Side-chain changes in a minibinder against a putative restriction endonuclease domain

The surface covered by this binder was a stretch of strands and loops near the C-terminus of a putative restriction endonuclease domain-containing protein from Pseudomonadota. It mixed hydrophobic side chains with glutamines and acidic residues, and the 92-residue minibinder laid two helices across it.

Target sequence: MDGLIYRLGLFRSPFDKLRANGKVLNLMAVTPKRANDTIAMNLIAHVHAHLRGSLCRVHSDEMKVRVQTETDDNFFYPDLHVTCSADDTHEQFNTQPKLIVEILSDATERYDRAEKFHHYRKLTSLDEYVLIAQDTQRVECYRRVEQWDLQLFQQGQAFFFASIDCVVDIGDIYEGVRLGSDD

Starting binder sequence: MTFIEKVKSLFKLYLLQLKRVAKYFIKKAARKVKKVLAGEPDEDDDGATVGEVLKDLGKKYKAAVKEIIKNSLRSLKKVYKEYLDDLKKDNN

The predicted pose of the binder on its target:
């Protein structure tokens, strides 16, 4: 049942299905923040310019990622993903992302770090999973070659998207983002 | 993947990181120096001299290299620890 709902594109993730079923109960989980949009646009602009002329393509949260196993079939809408596969030709989803980026919110943080990551790791194409905080300049990176070990990067550092050979200043990721605390 | 193959993959990752970070800072330095010499404003460096721009970027480059080395040592330690744990399981 759940796999059919995700195959039809009615929900972006199992978490979204739960929020959609409880939409009257948890409306905040479906309302994106200005910071999320700004971070996503900054990243897409940098990555797109970097990938120009290559076989790789960056996609926003409008393109699904399908994670299919023998027992499960799940669809997700990552904030950003990159595929370098010629086999990724379906109009509505990709199956072979090399890089997935999620921008953390209070509502999804635990899910993105645990359950969603567990599903994404099933993709043999995936080399790098990156989590970007909205409330401070913090980037969390998990790479296949690092045995999915957590690497942390903070304000004042350059971050290397190893999967796509792209370096960005972490400050540039947060350009135009008002961080809500002087703490 | 064998222990040796994992170590080779980590070594390739960190060498590539060092190469790309150096290239990134060289390009960024060239761009910022060009702006200073042309008198163009830069939100981060408006009014800065060439020497001040290069000193700031040099500090950031050194910090990036230090972080790469720190990450490489931590990852190698984890791979080695997992290898030792696997040997214990095989001996039981």
């Amino acid at each position: 049942m759940d796999g059919l709902i995700y195959r039809l594109g009615l929900f972006r993730s199992p978490f979204d299905k739960l929020r959609a079923n409880g939409k009257v109960l948890n409306l905040m989980a479906v309302t994106p923040k200005r910071a999320n949009d700004t971070i996503a646009m900054n990243l897409i602009a940098h990555v797109h310019a970097h990938l120009r002329g290559s076989l790789c393509r960056v996609h926003s949260d409008e393109m699904k990622v399908r994670v299919q196993t023998e027992t499960d079939d799940n669809f997700f809408y990552p904030d950003l993903h990159v595929t370098c596969s010629a086999d990724d030709t379906h109009e509505q989803f990709n199956t072979q992302p090399k890089l997935i980026v999620e921008i953390l919110s209070d509502a999804t943080e635990r899910y993105d770090r645990a359950e969603k990551f567990h599903h994404y790791r099933k993709l043999t194409s995936l080399d790098e999973y990156v989590l970007i905080a909205q409330d401070t300049q913090r980037v969390e990176c998990y790479r296949r070659v690092e045995q999915w070990d957590l690497q942390l990067f903070q304000q004042g550092q350059a971050f290397f998207f190893a999967s796509i050979d792209c370096v960005v200043d972490i400050g540039d990721i947060y350009e135009g983002v008002r961080l809500g605390s002087d703490d | 993947m064998t222990f040796i193959e994992k170590v080779k993959s980590l070594f390739k990752l960190y060498l590539l990181q060092l190469k790309r970070v150096a290239k990134y800072f060289i390009k960024k330095a060239a761009r910022k120096v060009k702006k200073v010499l042309a008198g163009e404003p830069d939100e981060d460096d408006d009014g800065a001299t060439v020497g001040e721009v290069l000193k700031d970027l040099g500090k950031k480059y050194k910090a990036a290299v230090k972080e790469i080395i720190k990450n490489s040592l931590r990852s190698l330690k984890k791979v080695y620890k997992e290898y030792l744990d696997d040997l214990k399981k095989d001996n039981n």

Helix 1 of the binder ran from the target's Val145–Gln147 loop past Phe160 to Asp169, while helix 2 lay beside the same loop and the target's Asp149 and Gln151. Every residue numbered above 92 belongs to the target, and the others named here belong to the binder. All structures and effects on binding are computed predictions, not measurements. Each step was made on, and compared with, the best design so far, called the incumbent.

1. As a result of K6S+L10N, much predicted affinity was lost. In helix 1, Lys6 had rested against the target's Gln147, and Leu10 against Val145 and Glu146. The variant could not be placed reliably. Shorter, polar side chains presumably covered this loop poorly, though the two changes were not separated.

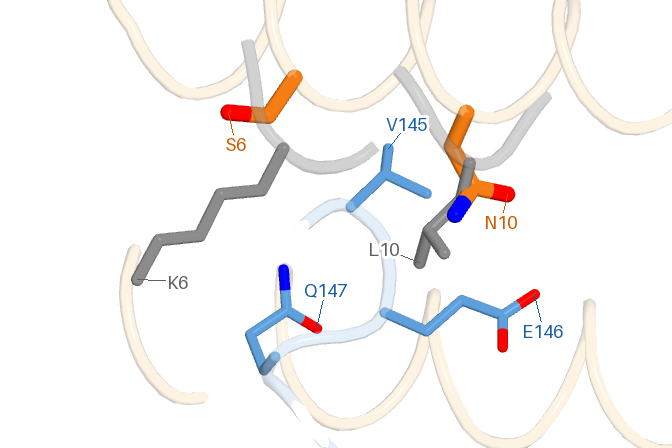
K6S+L10N beside the target's Val145, Glu146 and Gln147, with old side chains gray, new ones orange and target residues blue. Only one of the repeated predictions is pictured each time, with dashes for its possible hydrogen bonds; only those that persist from model to model count as bonds in the text.

2. The R74E variant was likely to bind far less avidly than the incumbent. Arg74, in helix 2, had formed a salt bridge with the target's Asp149 and a hydrogen bond to Gln151. No dependable complex emerged with glutamate, whose negative charge was probably repelled by Asp149.

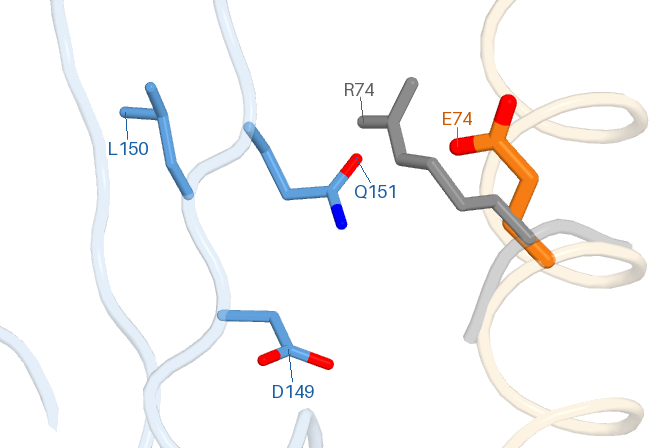
R74E with the target's Asp149, Leu150 and Gln151.

3. For S75Y, the computed effect was strongly unfavorable. Ser75, in helix 2, had hydrogen-bonded to the target's Glu146, and with tyrosine the binding mode became uncertain. Tyrosine also offers a hydroxyl, but at the end of a large ring that may not have fitted here.

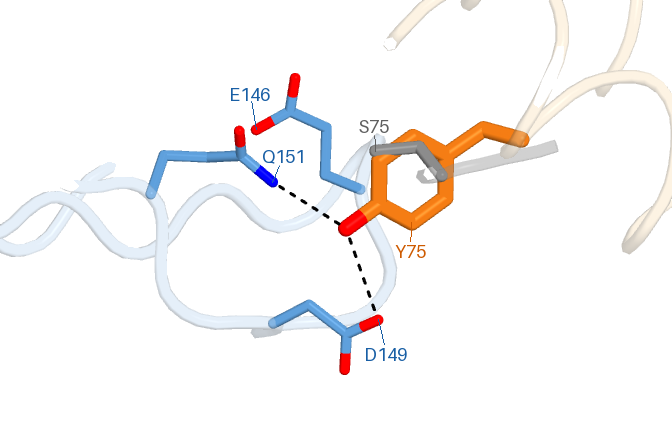
S75Y near the target's Glu146, Asp149 and Gln151.

4. Bearing L13D+R20N, the binder was predicted to bind far less strongly. Along helix 1, Leu13 had lain against the target's Arg143, Val145 and Glu146, while Arg20 had touched Phe160 and paired with Asp165. The variant had no well-defined position. Burying a carboxylate near Glu146 and giving up a salt bridge could each have been costly.

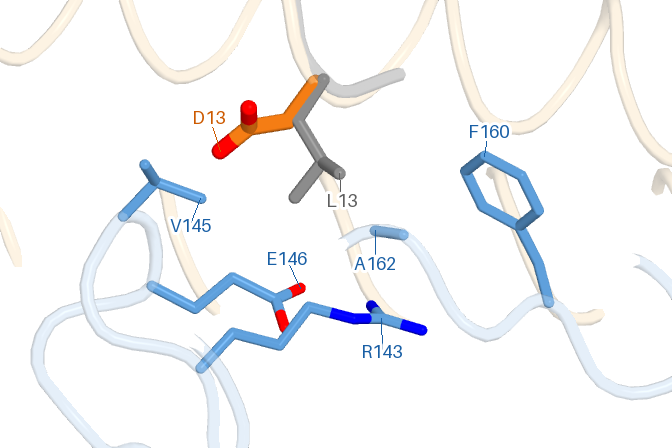
L13D, laid onto the earlier design's pose, among the target's Arg143, Val145, Glu146 and Phe160.

5. Y24E+E67H probably impaired binding, according to the prediction. Tyr24, in helix 1, had contacted the target's Val167 and Asp169 and hydrogen-bonded to the latter's backbone. Glu67, in helix 2, had only grazed Leu152, Phe153 and Gln157. The new contacts were too uncertain to read. An acid beside Asp169 was a plausible culprit, but His67 may have contributed.

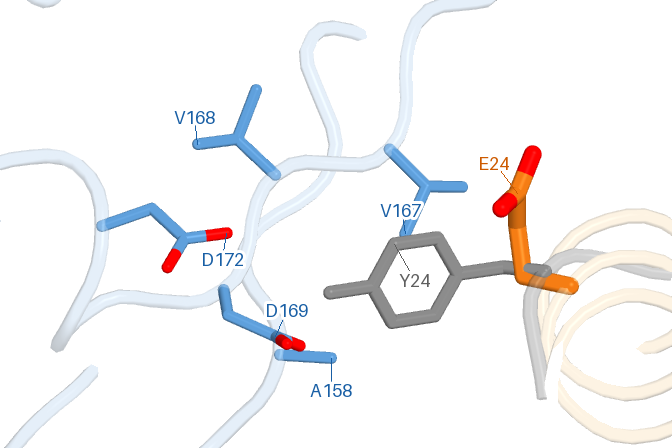
Y24E with the target's Val167, Asp169 and Asp172.

6. With L16I+N71H, modelled affinity fell steeply. Leu16, in helix 1, had leaned on the target's Phe160, and Asn71, in helix 2, had hydrogen-bonded to Gln151. The variant found no convincing placement. Either isoleucine's different branching or histidine's bulkier ring could have spoiled the fit.

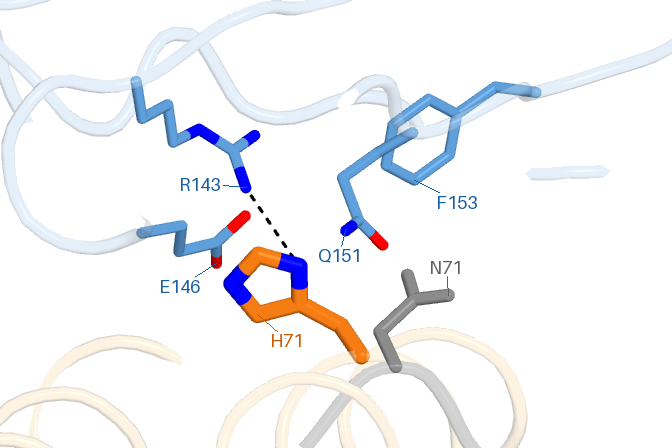
N71H near the target's Arg143, Glu146, Gln151 and Phe153.

7. The Y24H+K78R variant was expected to bind far more avidly, and it became the incumbent. His24 kept the contact with the target's Val167 and hydrogen-bonded to Asp169, where tyrosine had bonded to the backbone. Arg78, in helix 2, preserved lysine's packing and salt bridge with Asp149. The smaller ring or the broader guanidinium may have met its aspartate better, but such similar contacts did not fully explain the gain. Both changes were carried forward, and neither could be credited alone.

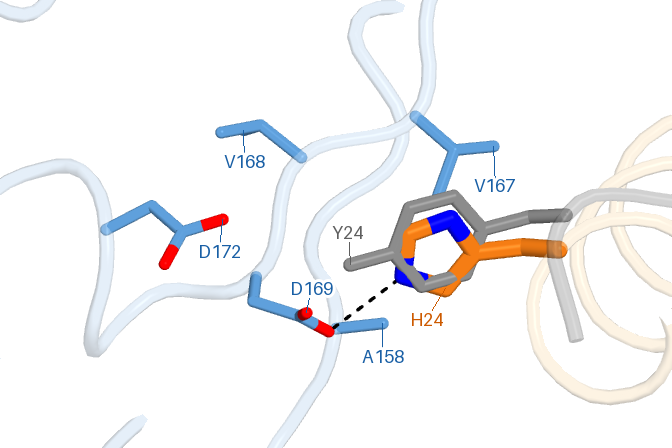
Y24H with the target's Ala158, Val167 and Asp169.

8. The predicted effect of Y14F was unfavorable. Tyr14, in helix 1, had touched and hydrogen-bonded to the target's Glu146. Phenylalanine made no lasting contact, and the binder's Leu13 also came away from Arg143. The hydroxyl apparently held this ring against the loop.

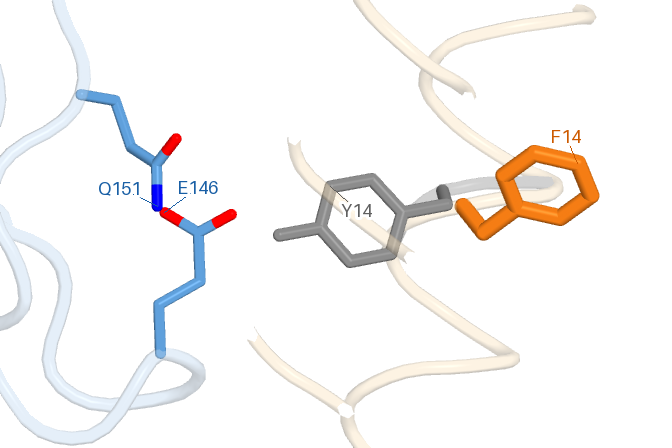
Y14F beside the target's Glu146 and Gln151.

9. Bearing R74A, the binder had roughly unchanged predicted strength, and the incumbent stayed. Arg74 had paired with the target's Asp149 and hydrogen-bonded to Gln151 and the Leu150 backbone. Alanine kept none of this. Those bonds thus seemed dispensable, at least with Arg78 on Asp149, suggesting that the trouble in step 2 was the added negative charge.

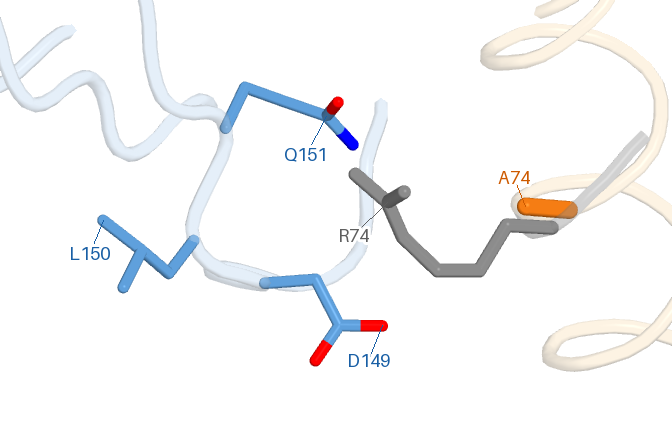
R74A with the target's Asp149, Leu150 and Gln151.

10. F25V made essentially no difference to computed binding and was not retained. Phe25, in helix 1, had reached the target's Ala158, whereas the shorter valine had no persistent partner. That contact seemingly contributed little.

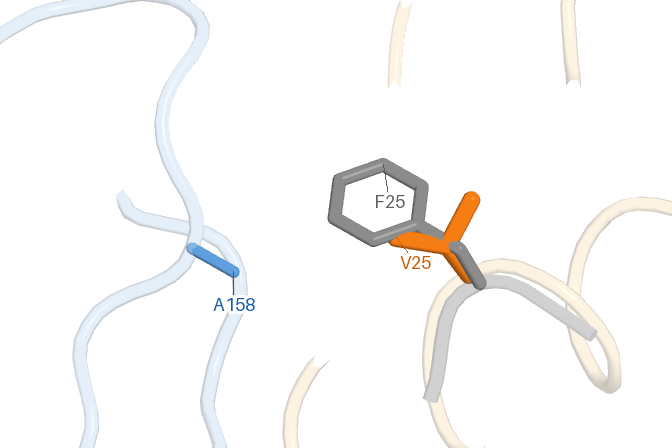
F25V beside the target's Ala158.

11. As a result of L10R, predicted affinity dropped sharply. Leu10 had covered the target's Val145 and Glu146, and the arginine variant could not be positioned with any certainty. A nearby glutamate was evidently not enough to make a positive charge welcome. Together with step 1, this suggested a need for hydrophobic packing here.

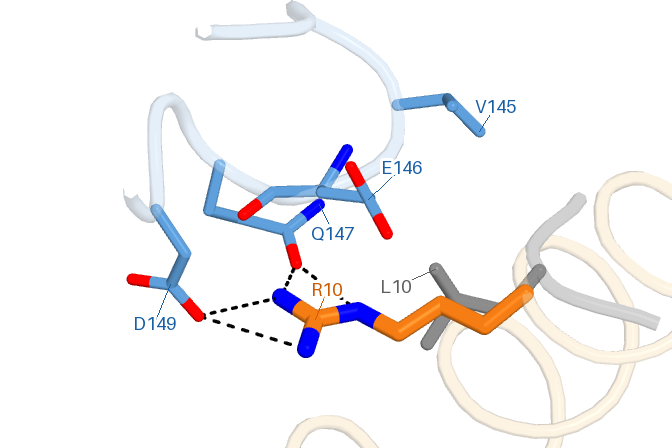
L10R near the target's Val145, Glu146, Gln147 and Asp149.

12. The R20E+K60Q variant was expected to bind far less avidly than the incumbent. Glu20 still touched the target's Phe160 but lost arginine's salt bridge to Asp165, which it presumably repelled. In helix 2, Lys60 had merely brushed Gly156, and glutamine made no stable contact. The charge reversal was the likelier cause, although it was not isolated.

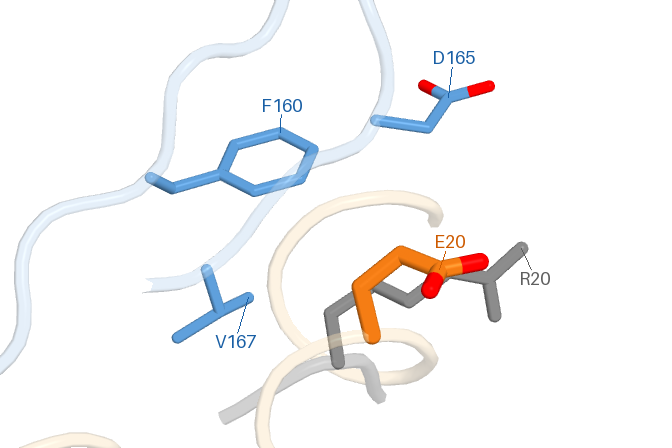
R20E with the target's Phe160, Asp165 and Val167.

13. For Q17N+R74S, the modelled effect was strongly unfavorable. Gln17, in helix 1, had lain against the target's Phe160, and Arg74 had engaged Asp149, Leu150 and Gln151. No trustworthy arrangement remained. Since alanine had been tolerated at position 74, suspicion fell on the shortened amide at 17, though serine need not behave like alanine.

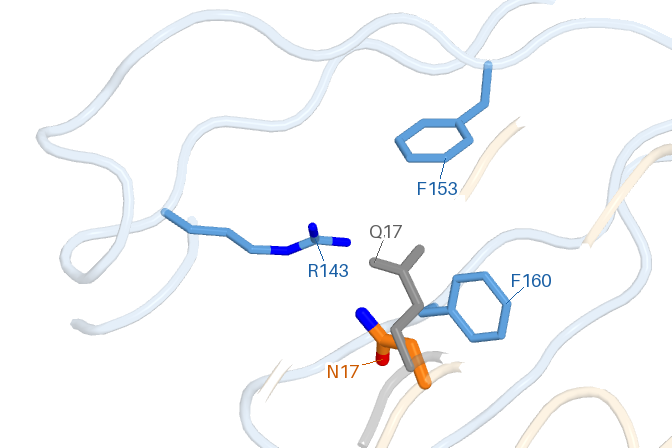
Q17N near the target's Arg143, Phe153 and Phe160.

14. Carrying N71H as its only new change, the binder was predicted to bind far less strongly. Asn71 had sat against the target's Gln151 and hydrogen-bonded to it, and histidine again left the complex ill-defined. The damage therefore did not require the L16I of step 6. The site probably suited a compact amide better than a ring.

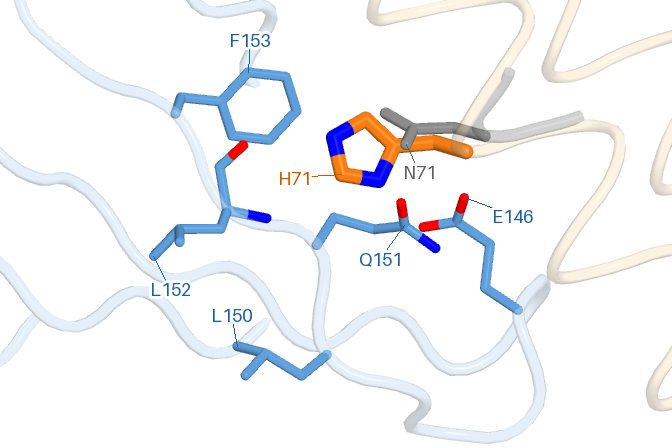
N71H, laid onto the earlier design's pose, with the target's Glu146, Gln151 and Phe153.

15. Y14N+Q17M severely impaired modelled binding. Met17 kept glutamine's contact with the target's Phe160, but Asn14 lost tyrosine's hold on Glu146, and the binder's Leu13 again left Arg143. The resemblance to step 8 implicated position 14, where asparagine was perhaps too short, without clearing the methionine.

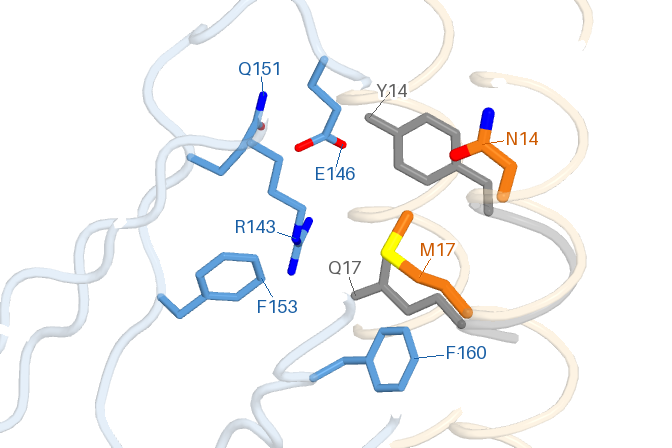
Y14N+Q17M among the target's Arg143, Glu146 and Phe160.

16. With R20Y, predicted affinity was lost. Tyr20 contacted the target's Phe160, Asp165 and Val167, replacing the salt bridge to Asp165 with a hydrogen bond. Elsewhere, Leu13 gained packing against Phe160 and Ser75 against Glu146, while His24 traded Val167 for Ala158 and Tyr14 let go of Glu146. The added packing apparently could not repay the missing charge pair and Tyr14 hydrogen bond.

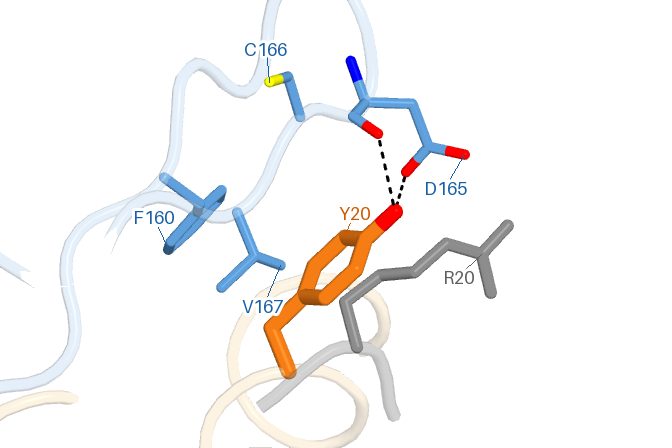
R20Y with the target's Phe160, Asp165 and Val167.

17. The R78Y variant was expected to bind less avidly than the incumbent. Arg78 had formed a salt bridge with the target's Asp149, whereas tyrosine settled against Gln147. Both lysine and arginine had made that bridge, so positive charge was probably what this position needed.

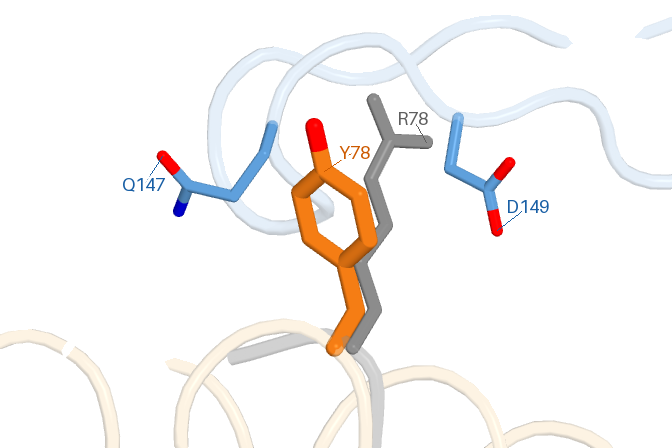
R78Y beside the target's Gln147 and Asp149.

18. For A64T, the computed effect was strongly favorable, and the change was kept. Ala64, in helix 2, had made no sustained contact, but threonine nestled against the target's Ala158 and hydrogen-bonded to its backbone. Nearby, Lys60 closed onto Gly156, and Glu67 met Phe153 and hydrogen-bonded to Gln157, although Arg74 lost its salt bridge to Asp149. With both a hydroxyl and a methyl group, threonine plausibly fastened this part of the helix to the strand.

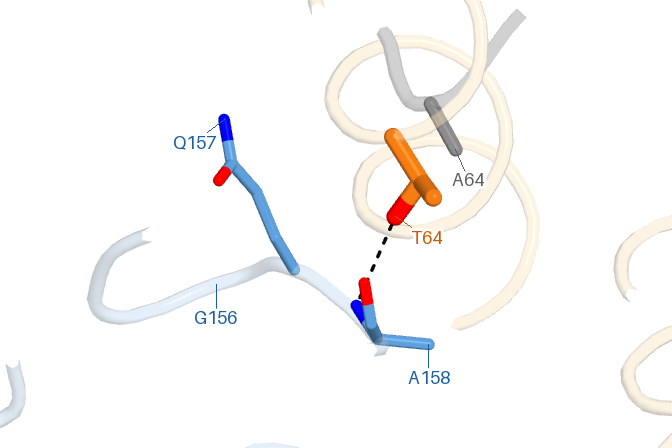
A64T with the target's Gly156, Gln157 and Ala158.

The best design overall carried Y24H+A64T+K78R. It ranked far above the start, and its interface was predicted with confidence.

Final binder sequence: MTFIEKVKSLFKLYLLQLKRVAKHFIKKAARKVKKVLAGEPDEDDDGATVGEVLKDLGKKYKATVKEIIKNSLRSLKRVYKEYLDDLKKDNN

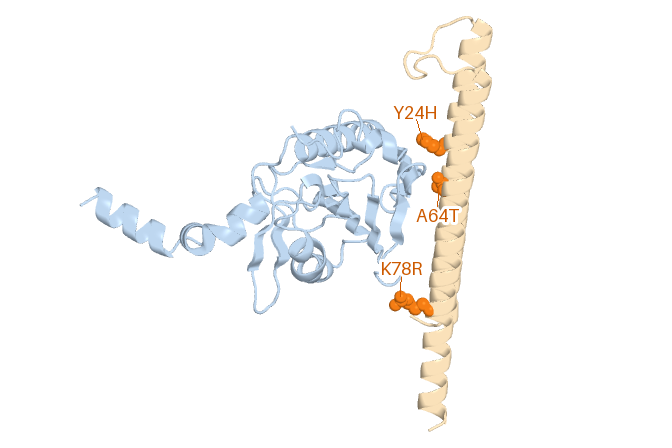
The whole final complex, with the target pale blue, the binder pale orange and the side chains changed by Y24H+A64T+K78R as orange spheres.

On helix 1, the predictions favored hydrophobic Leu10 against the target's Val145–Glu146 loop, the hydroxyl of Tyr14 on Glu146, and positively charged Arg20 across Phe160 and Asp165. Paired changes also pointed, less directly, to Leu13 on that loop, Gln17 reaching Phe160, and a hydrogen-bonding ring, His24, beside Val167 and Asp169.

On helix 2, they favored Thr64 bonding to the target's Ala158 backbone, the compact amide of Asn71 at Gln151, a small residue at position 75, and a positive charge at 78 facing Asp149. Phe25 and Arg74 could be trimmed to valine and alanine, respectively, with little predicted effect despite their contacts.

The predictions argued against acidic side chains facing the target's carboxylates, polar or charged replacements for the leucines on the loop, and rings at binder positions 71 and 75. They also disfavored trading the salt bridges at 20 and 78 for aromatic packing.